# A minibinder against a putative crotonase core protein

## The starting design

The starting design is a 68-residue minibinder that lays its fourth strand alongside a strand of the target and rests its second helix on the surface next to it. The target is a putative crotonase core protein from Botryosphaeriaceae, possibly just one domain of it. All structures and outcomes here are predictions, with no experimental affinity data behind them.

Target sequence: MQFTTVATILAGAAAVAAAPTPSTLQSFNVEGLKWSTTPSQTQVSFDFNDPNSGIKTNCYWSPVLIGGVYTCNNNDNVKYAFNDDMTQMSVAVTFPKGTLDDSDAYYIANGTAATAKTCQGTTAGQDCQGAPHIFLTINEIQGVA

Starting binder: MSRVRAVERYEANGRRYEIVLTDDEARITVSAPSGRTLTFRFEEPVDSFAEARAKLAALDGTPRRLLA

Predicted structure:
């Protein structure tokens, strides 16, 4: 019984359980992560969705240098990075003032996960993909006021 | 690169707190048992730990929600 626990296990299909949601900050979602490498370049693309803010964007870059931080093409508030061997990824979302609370603060939430990569050889290098759906766990949040 | 003037560490309500006061800002890190952390940076001088705690409290439940 994995985590299902969401709604609790209260049985009934009635008015349940479905109600309780103790956490308000959900994981980020990455879909369709793929990249191609040569000795000097990595080209990458993926679709991104943050259910907390409603942000949906595509993120792609060519060439991508491993270890750098890159901004998604259609949203300056979404930045991403990979570790050197592309086995881990992170995405940072900036929530401008007024989006998470009524204070003067803005917030940056950082989600991370393993890519679960699989790769196939090519003439010039490799073509790789991550798991079809990657759920980025948000373990670090910054606020600035 | 402001100089650190003082540091307070304490636990409350199952969470760990670290307050760092520098010449031009206060930084408060809150760590939940889940491993999630929130680091707040107030970009102004804060003269005491009590003042820093009050500034964090004024965020009206957001830290509790984000660390849940």
């Amino acid at each position: 019984m994995q985590f299902t626990t969401v709604a609790t296990i209260l049985a009934g299909a009635a008015a349940v359980a479905a109600a309780p949601t103790p956490s308000t900050l959900q994981s980020f979602n990455v879909e369709g992560l793929k990249w191609s490498t040569t000795p000097s370049q990595t080209q990458v693309s993926f679709d991104f969705n943050d259910p907390n803010s409603g942000i949906k964007t595509n993120c792609y870059w060519s060439p991508v240098l491993i270890g750098g931080v890159y901004t998604c093409n259609n949203n300056d508030n979404v930045k991403y990075a990979f570790n050197d061997d592309m086995t881990q990824m992170s995405v940072a979302v900036t929530f401008p003032k007024g989006t998470l609370d009524d204070s003067d603060a803005y917030y940056i939430a950082n989600g991370t996960a393993a890519t679960a990569k699989t790769c196939q050889g090519t003439t010039a290098g490799q073509d790789c993909q991550g798991a079809p759906h990657i759920f980025l766990t948000i373990n670090e949040i910054q606020g600035v006021a | 690169m402001s100089r650190v003037r003082a540091v307070e560490r304490y636990e409350a309500n199952g969470r760990r707190y670290e307050i760092v006061l520098t010449d031009d800002e206060a930084r408060i890190t809150v760590s939940a048992p889940s491993g999630r952390t929130l680091t707040f940076r107030f970009e102004e001088p804060v003269d005491s730990f009590a003042e820093a705690r009050a500034k964090l409290a004024a965020l009206d439940g957001t830290p509790r929600r984000l660390l849940a």

On strand 4, binder residues T37, T39 and R41, followed by E43 in the next loop, form backbone hydrogen bonds with target residues N139, I141, G143 and A145. Binder R36 hydrogen bonds to the backbone of target I138, while L38, F40 and F42 add nonpolar contacts. On helix 2, T62 hydrogen bonds to target D101, R65 to the backbone of target L100, and L66 lies against target L25, Y107 and I141.

Each trial mutates the parent sequence, meaning the best binder so far.

## Helix 2 and the start of strand 4

Trial 1 makes R65E, and predicted affinity goes down. The helix arginine donates a hydrogen bond to the backbone of target L100, whereas glutamate only grazes target P22 and S23. A carboxylate cannot donate that bond and offers little in exchange, which probably explains the loss. The parent sequence stays.

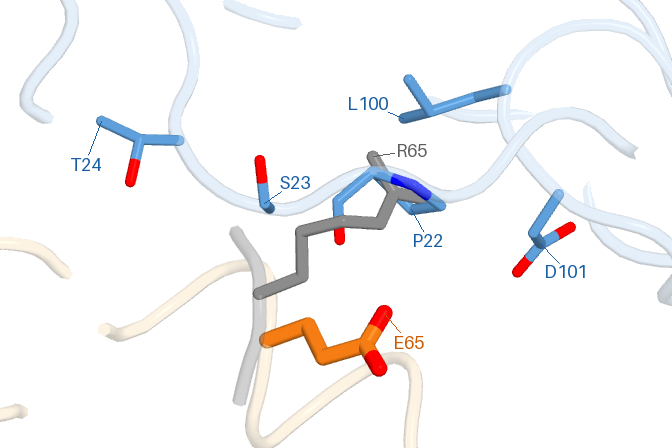
R65E near target P22, S23, L100 and D101, with the old side chain in gray, the new one in orange and target residues in blue. Throughout, dashed lines are the polar contacts of just the one model drawn; the discussion ignores those that don't recur across predictions.

Trial 2 combines R36K, T39D, E43A and T62S, and the modelled binder holds the target far less firmly. Lysine 36 bonds to target S23 instead of I138, alanine 43 loses target V144, and serine 62 trades target D101 and Y107 for S103. The binder shifts, and its backbone bonds to target N139 and I141 come apart. Frayed strand pairing is a likely cause, though no single mutation can be blamed.

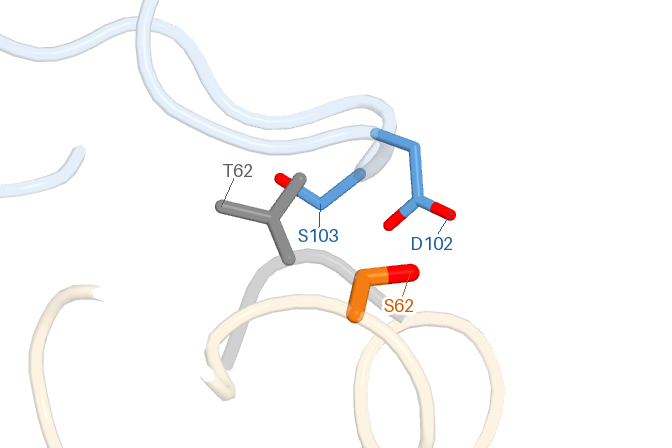
T62S near target D102 and S103, with the old binder laid onto the new pose.

Here's the takeaway for R36Y in trial 3: predicted binding deteriorates sharply. Arginine lies along target N139 and I141 and bonds to the I138 backbone, but the tyrosine variant has no dependable pose. With no new contacts to read, we can only infer that arginine's flexible reach and hydrogen-bonding tip matter.

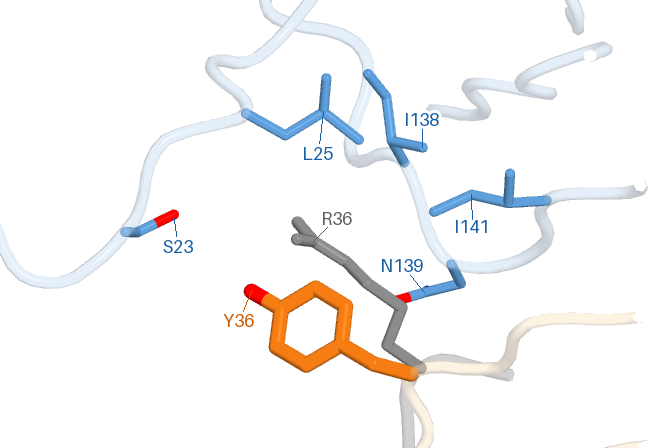
R36Y near target I138, N139 and I141, with the variant laid onto the earlier design's pose.

## Along the paired strand

Predicted affinity goes up for the F42W variant of trial 4. Both rings sit against target A145, at the far end of the strand pairing. The larger indole may cover it more fully, but the unchanged contact does not really explain the gain. W42 enters the parent sequence.

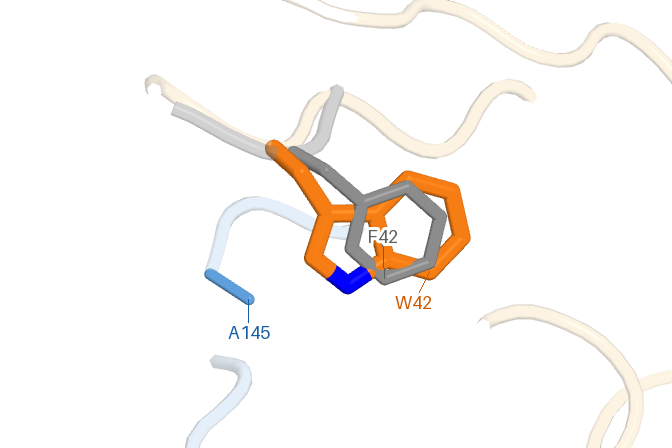
F42W beside target A145, with the old binder laid onto the new pose.

With R36F, L38Y, W42F and R65D in trial 5, the binder is predicted to hold the target less firmly. Phenylalanine 36 still touches target N139 and I141 but cannot bond to I138. Positions 38 and 42 keep their partners, while aspartate 65 loses the bond to target L100 and only brushes T21. The pose moves, and although binder F40 gains contacts, T62 leaves target D101 and Y107. The lost hydrogen bonds and the reversal of F42W may all contribute.

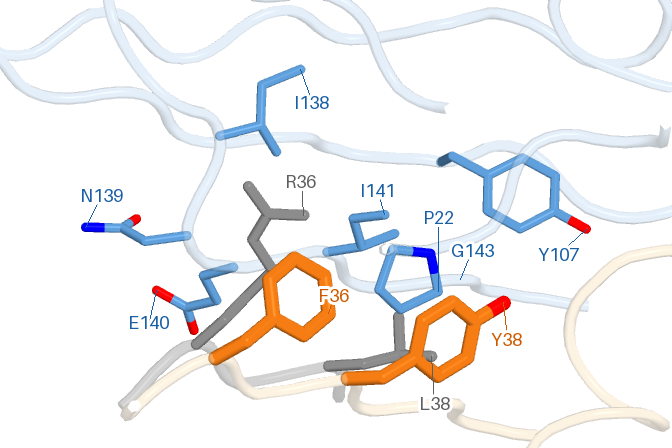
R36F and L38Y near target Y107, I138, N139 and I141.

For L38W in trial 6, the takeaway is that predicted binding deteriorates greatly. Tryptophan touches target I141 just as leucine does, but the binder moves and R36 loses its bond to target I138. The bulky ring seems to be accommodated only by disturbing its neighbors.

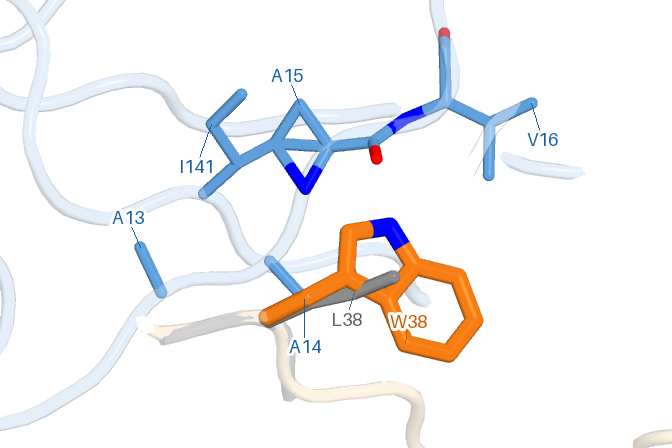
L38W near target I141 and A13 to V16, with the old binder laid onto the new pose.

Trial 7 pairs E43Q with R64E, and predicted affinity rises. In the current parent sequence, glutamate 43 makes only its backbone bond to target A145. Glutamine keeps that bond and also leans on target V144, although binder W42 loses touch with A145. Neither residue at helix position 64 has a lasting target contact. A neutral amide may suit the nonpolar end of the target chain, but the two effects cannot be separated. Both mutations are carried forward.

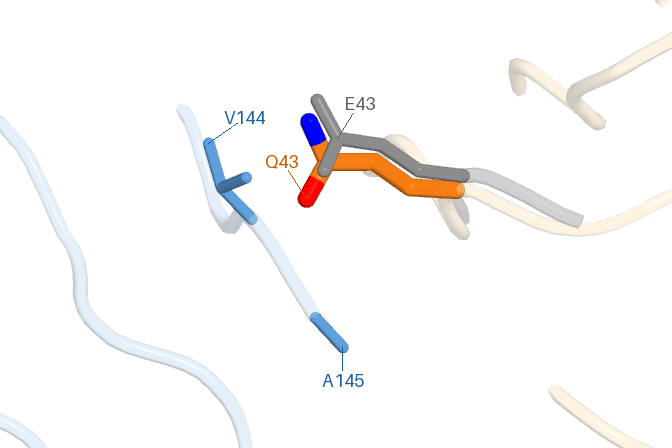
E43Q beside target V144 and A145.

## Strand 4 and the target loop near the helix

With R41E and R65F in trial 8, the modelled grip on the target loosens. Glutamate 41 keeps the backbone pairing and adds a hydrogen bond to target Q142, and binder W42 regains target A145. Phenylalanine 65 gives up the bond to target L100 and spreads across target S23, T24 and L25. These contacts do not account for the decline or show which mutation causes it, and the parent sequence is kept.

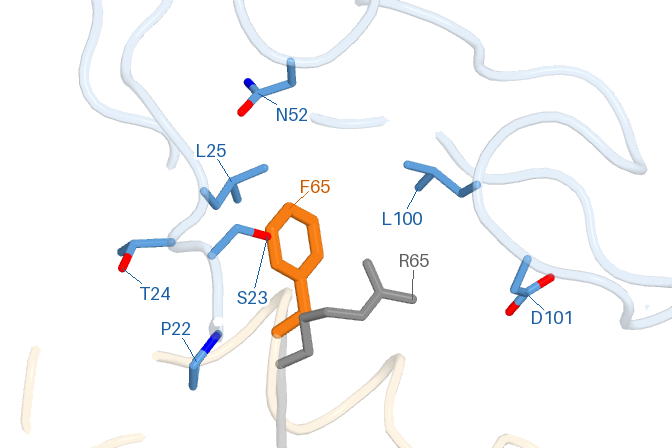
R65F near target S23, T24, L25 and L100.

Here's the takeaway for R36S in trial 9: computed binding is much weaker. Serine touches target N139 but appears too short to reach I141 or the I138 backbone. Binder F40 and L66 pick up nonpolar contacts, which evidently do not make up the difference.

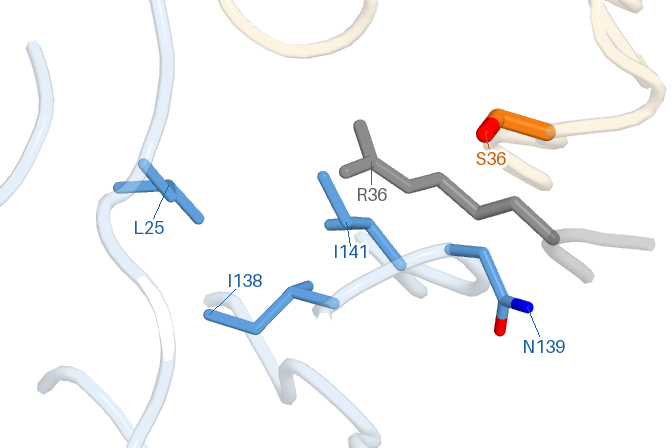
R36S near target I138, N139 and I141.

Predicted affinity falls steeply in trial 10, which makes G35P, R36M, T37E and R65M. No reliable pose emerges. Proline restricts the backbone where glycine was brushing target N139, glutamate adds charge at a strand-pairing position, and neither methionine can make arginine's side-chain hydrogen bonds. Any of these could be responsible.

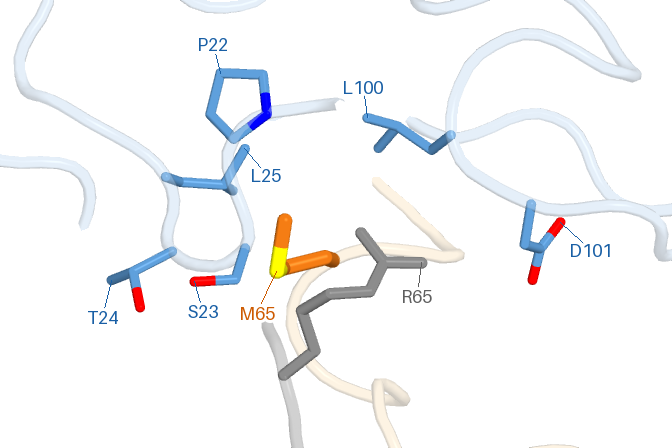
R65M near target S23, L25 and L100, with the variant laid onto the earlier design's pose.

With T37V, T39I, E64A and R65F in trial 11, the binder is predicted to hold the target more firmly. Valine and isoleucine preserve the backbone bonds, and I39 adds contact with target E140. Like threonine, both are beta-branched and suit a strand, but they are more hydrophobic. Alanine 64 has no steady target partner, while F65 again exchanges the L100 bond for contact with target S23, T24 and L25. Binder F40 now reaches target A105 and A145, and L66 reaches L100.

Broader nonpolar packing plausibly explains the gain, though the credit belongs to the group. All four mutations join the parent sequence.

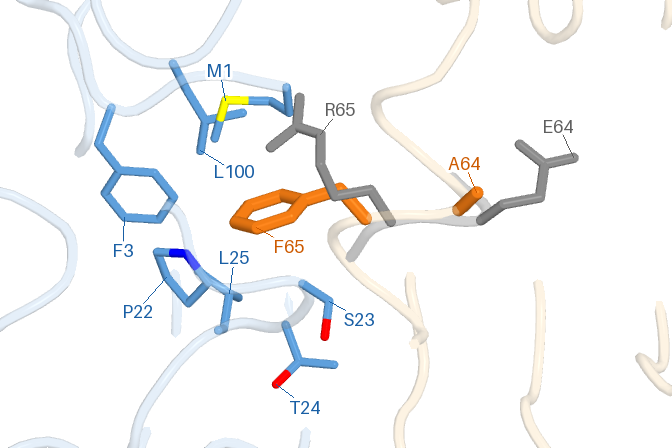
R65F and E64A near target S23, T24, L25 and L100.

Trial 12 makes L38F, W42F, F65Y and A68Y, and the takeaway is a large predicted loss of binding. Phenylalanine 38 stays on target I141, and position 42 still only skims A145. Tyrosine 65 has no steady contact, and the binder's last residue moves from target T24 to I141. In the shifted pose, R36 and T62 lose their hydrogen bonds to target I138 and D101. Extra aromatic bulk around I141 may be pushing the binder out of place.

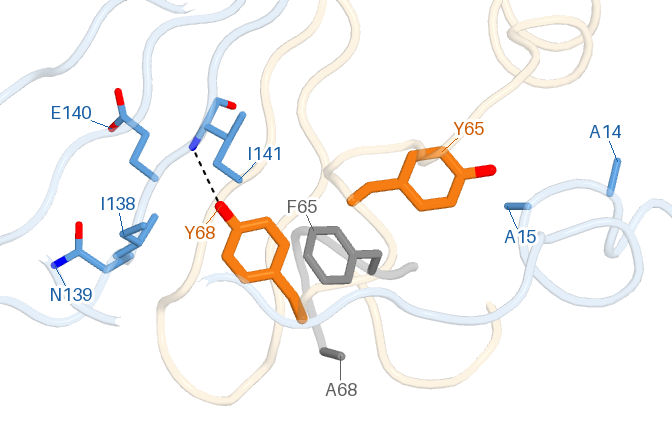
F65Y and A68Y near target I138 to I141, with the old binder laid onto the new pose.

Predicted affinity drops sharply for the R36L variant of trial 13. Leucine keeps only target N139, losing I141 and the I138 bond, and binder F40 comes away from target A105, G143 and A145. Leucine fares poorly just as serine does, so hydrophobicity seems no substitute for arginine's length and polar tip.

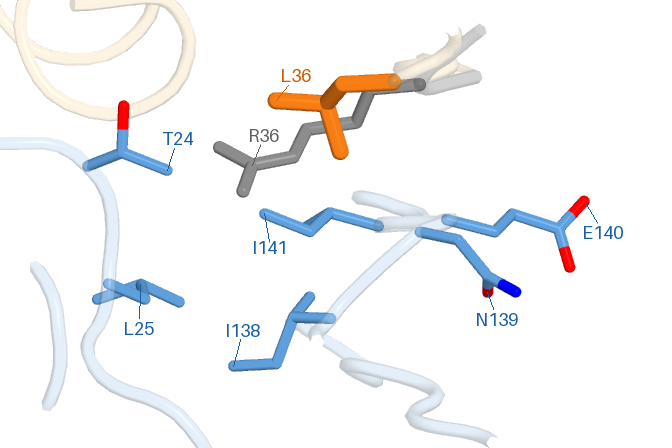
R36L near target I138, N139 and I141.

With V37A, L38D, F65W and A68V in trial 14, the binder is expected to hold far less firmly, and it cannot be placed with confidence. Alanine favors a strand less than valine does, and aspartate puts a charge where leucine meets target I141. The other two mutations enlarge side chains that lie against the target loop around T24. The charge is a reasonable suspect, but nothing isolates it.

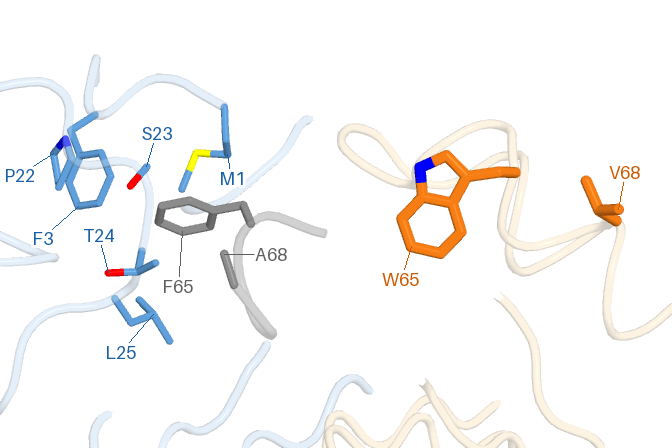
F65W and A68V near target S23, T24 and L25, with the variant laid onto the earlier design's pose.

## The middle of the strand and the helix face

Here's the takeaway for R41E with D47Y in trial 15: modelled binding deteriorates severely. In this parent sequence, R41 hydrogen bonds to target Q142. Glutamate loses that bond while keeping the backbone pairing, and binder F40 lets go of target A105 and A145. Loop position 47 has no steady target contact before or after, so any effect there is presumably indirect.

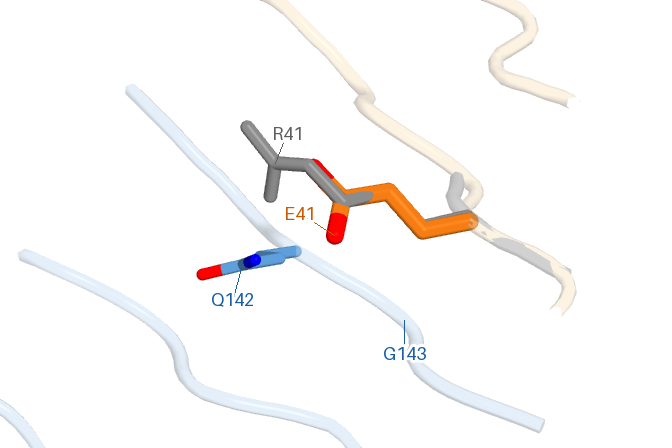
R41E beside target Q142 and G143.

Trial 16 makes I39L and L66I, and predicted affinity goes far down. Leucine 39 keeps its backbone bonds and target E140, and adds Q142. Isoleucine 66 retains target Y107 and I141 but loses L25 and L100, and the pose shifts. These residues are isomers, so shape is the likely issue: beta branching generally suits strands better than helices, and both mutations go against that preference.

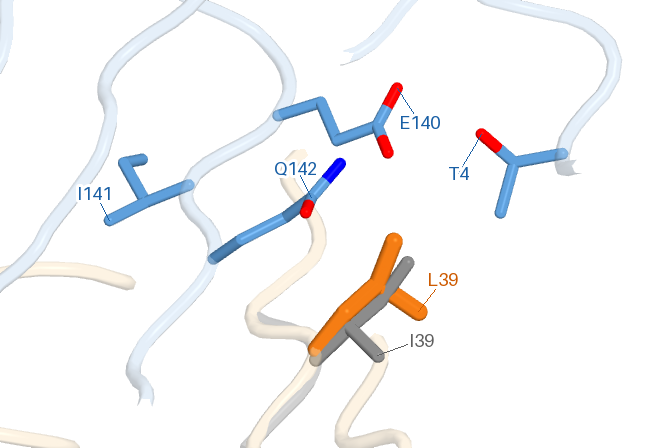
I39L near target E140, I141 and Q142, with the old binder laid onto the new pose.

With Q43E and T62S in trial 17, the predicted hold weakens. Glutamate 43 keeps glutamine's contacts. Serine 62 still bonds to target D101 but leaves Y107, while binder P63 and A64 come to touch target L100 and Y107. On the strand, R41 gains target V144, but R36 loses I138 and I141, and I39 loses E140. The strand losses may outweigh the gains.

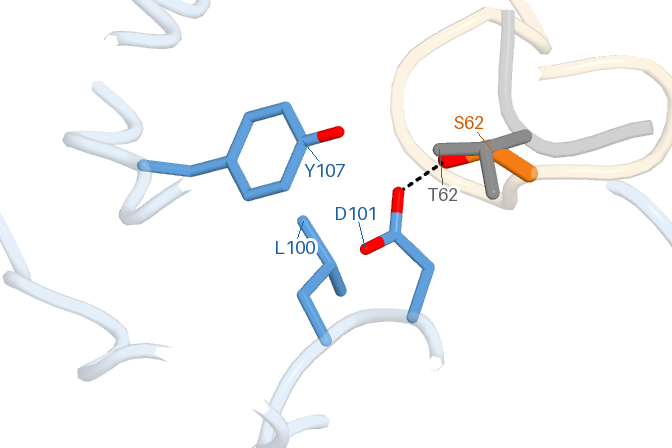
T62S near target L100, D101 and Y107.

For R41E alone in trial 18, the takeaway is that predicted binding deteriorates. This time glutamate keeps both the backbone pairing and a bond to target Q142, yet binder F40 again loses target A105 and A145. That bond is evidently not enough, and the nearby negative charge of target E140 may favor arginine. The steeper fall in trial 15 suggests that D47Y carries a cost of its own.

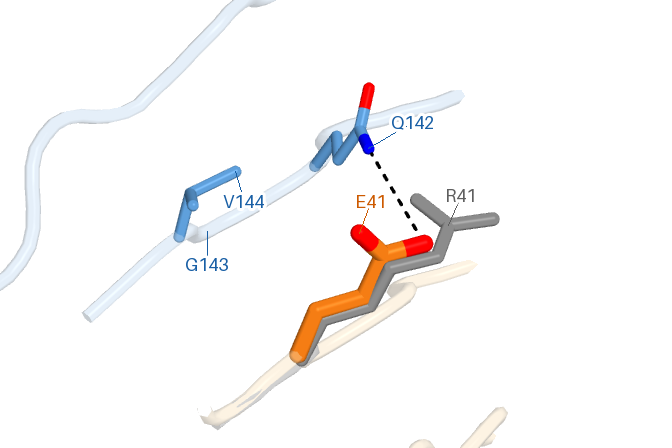
R41E beside target Q142, G143 and V144.

Predicted affinity goes down for T62S alone in trial 19. Serine keeps the bond to target D101 but, lacking threonine's methyl group, loses Y107. The binder shifts, with P63 and A64 making new contacts while R36 and I39 lose the same ones as in trial 17. The methyl probably helps seat the helix, and its removal could account for that earlier decline without Q43E.

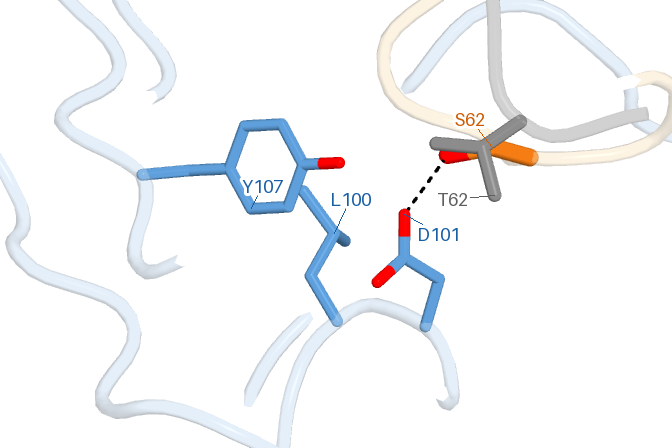
T62S on its own, near target L100, D101 and Y107.

## What this target wants

The best design comes from trial 11 and differs from the start by T37V, T39I, F42W, E43Q, R64A and R65F. Its modelled interface is confident, and it is predicted to bind far better than the starting design.

Final binder: MSRVRAVERYEANGRRYEIVLTDDEARITVSAPSGRVLIFRWQEPVDSFAEARAKLAALDGTPAFLLA

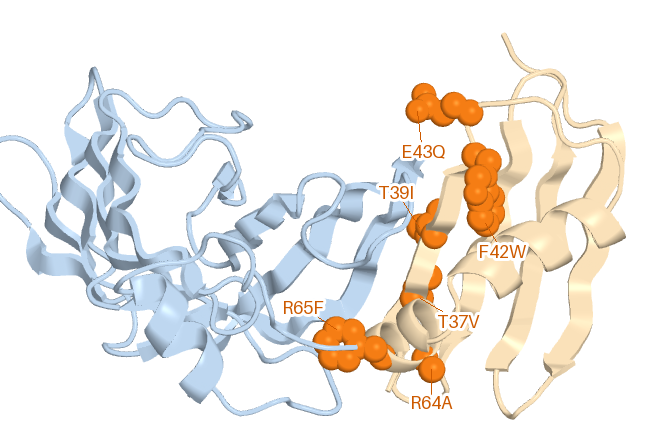
The final complex, with the target in pale blue, the binder in pale orange and side chains that differ from the start as orange spheres.

The predictions favor a binder strand paired with target N139 to A145 through positions 37, 39, 41 and 43. Beta-branched hydrophobic residues suit 37 and 39, arginine suits 41, and glutamine works at 43. Position 36 wants arginine to reach the target I138 backbone, and every variant that replaces it does worse. Leucine fits at 38 against target I141, and F40 covers target A105 and Y107. Tryptophan is preferred at 42, for reasons the contacts leave open.

On the helix, the predictions favor threonine at 62, with a hydroxyl for target D101 and a methyl for Y107. Leucine at 66 spans target L25, L100, Y107 and I141, and phenylalanine at 65 covers target S23 to L25, though its benefit appears only alongside other mutations.

The models argue against acidic residues at 41 or 65, extra bulk at 38, and the seemingly conservative swaps T62S and I39L with L66I. Above all, they favor added nonpolar contact that leaves the strand pairing and the hydrogen bonds of R36 and T62 in place.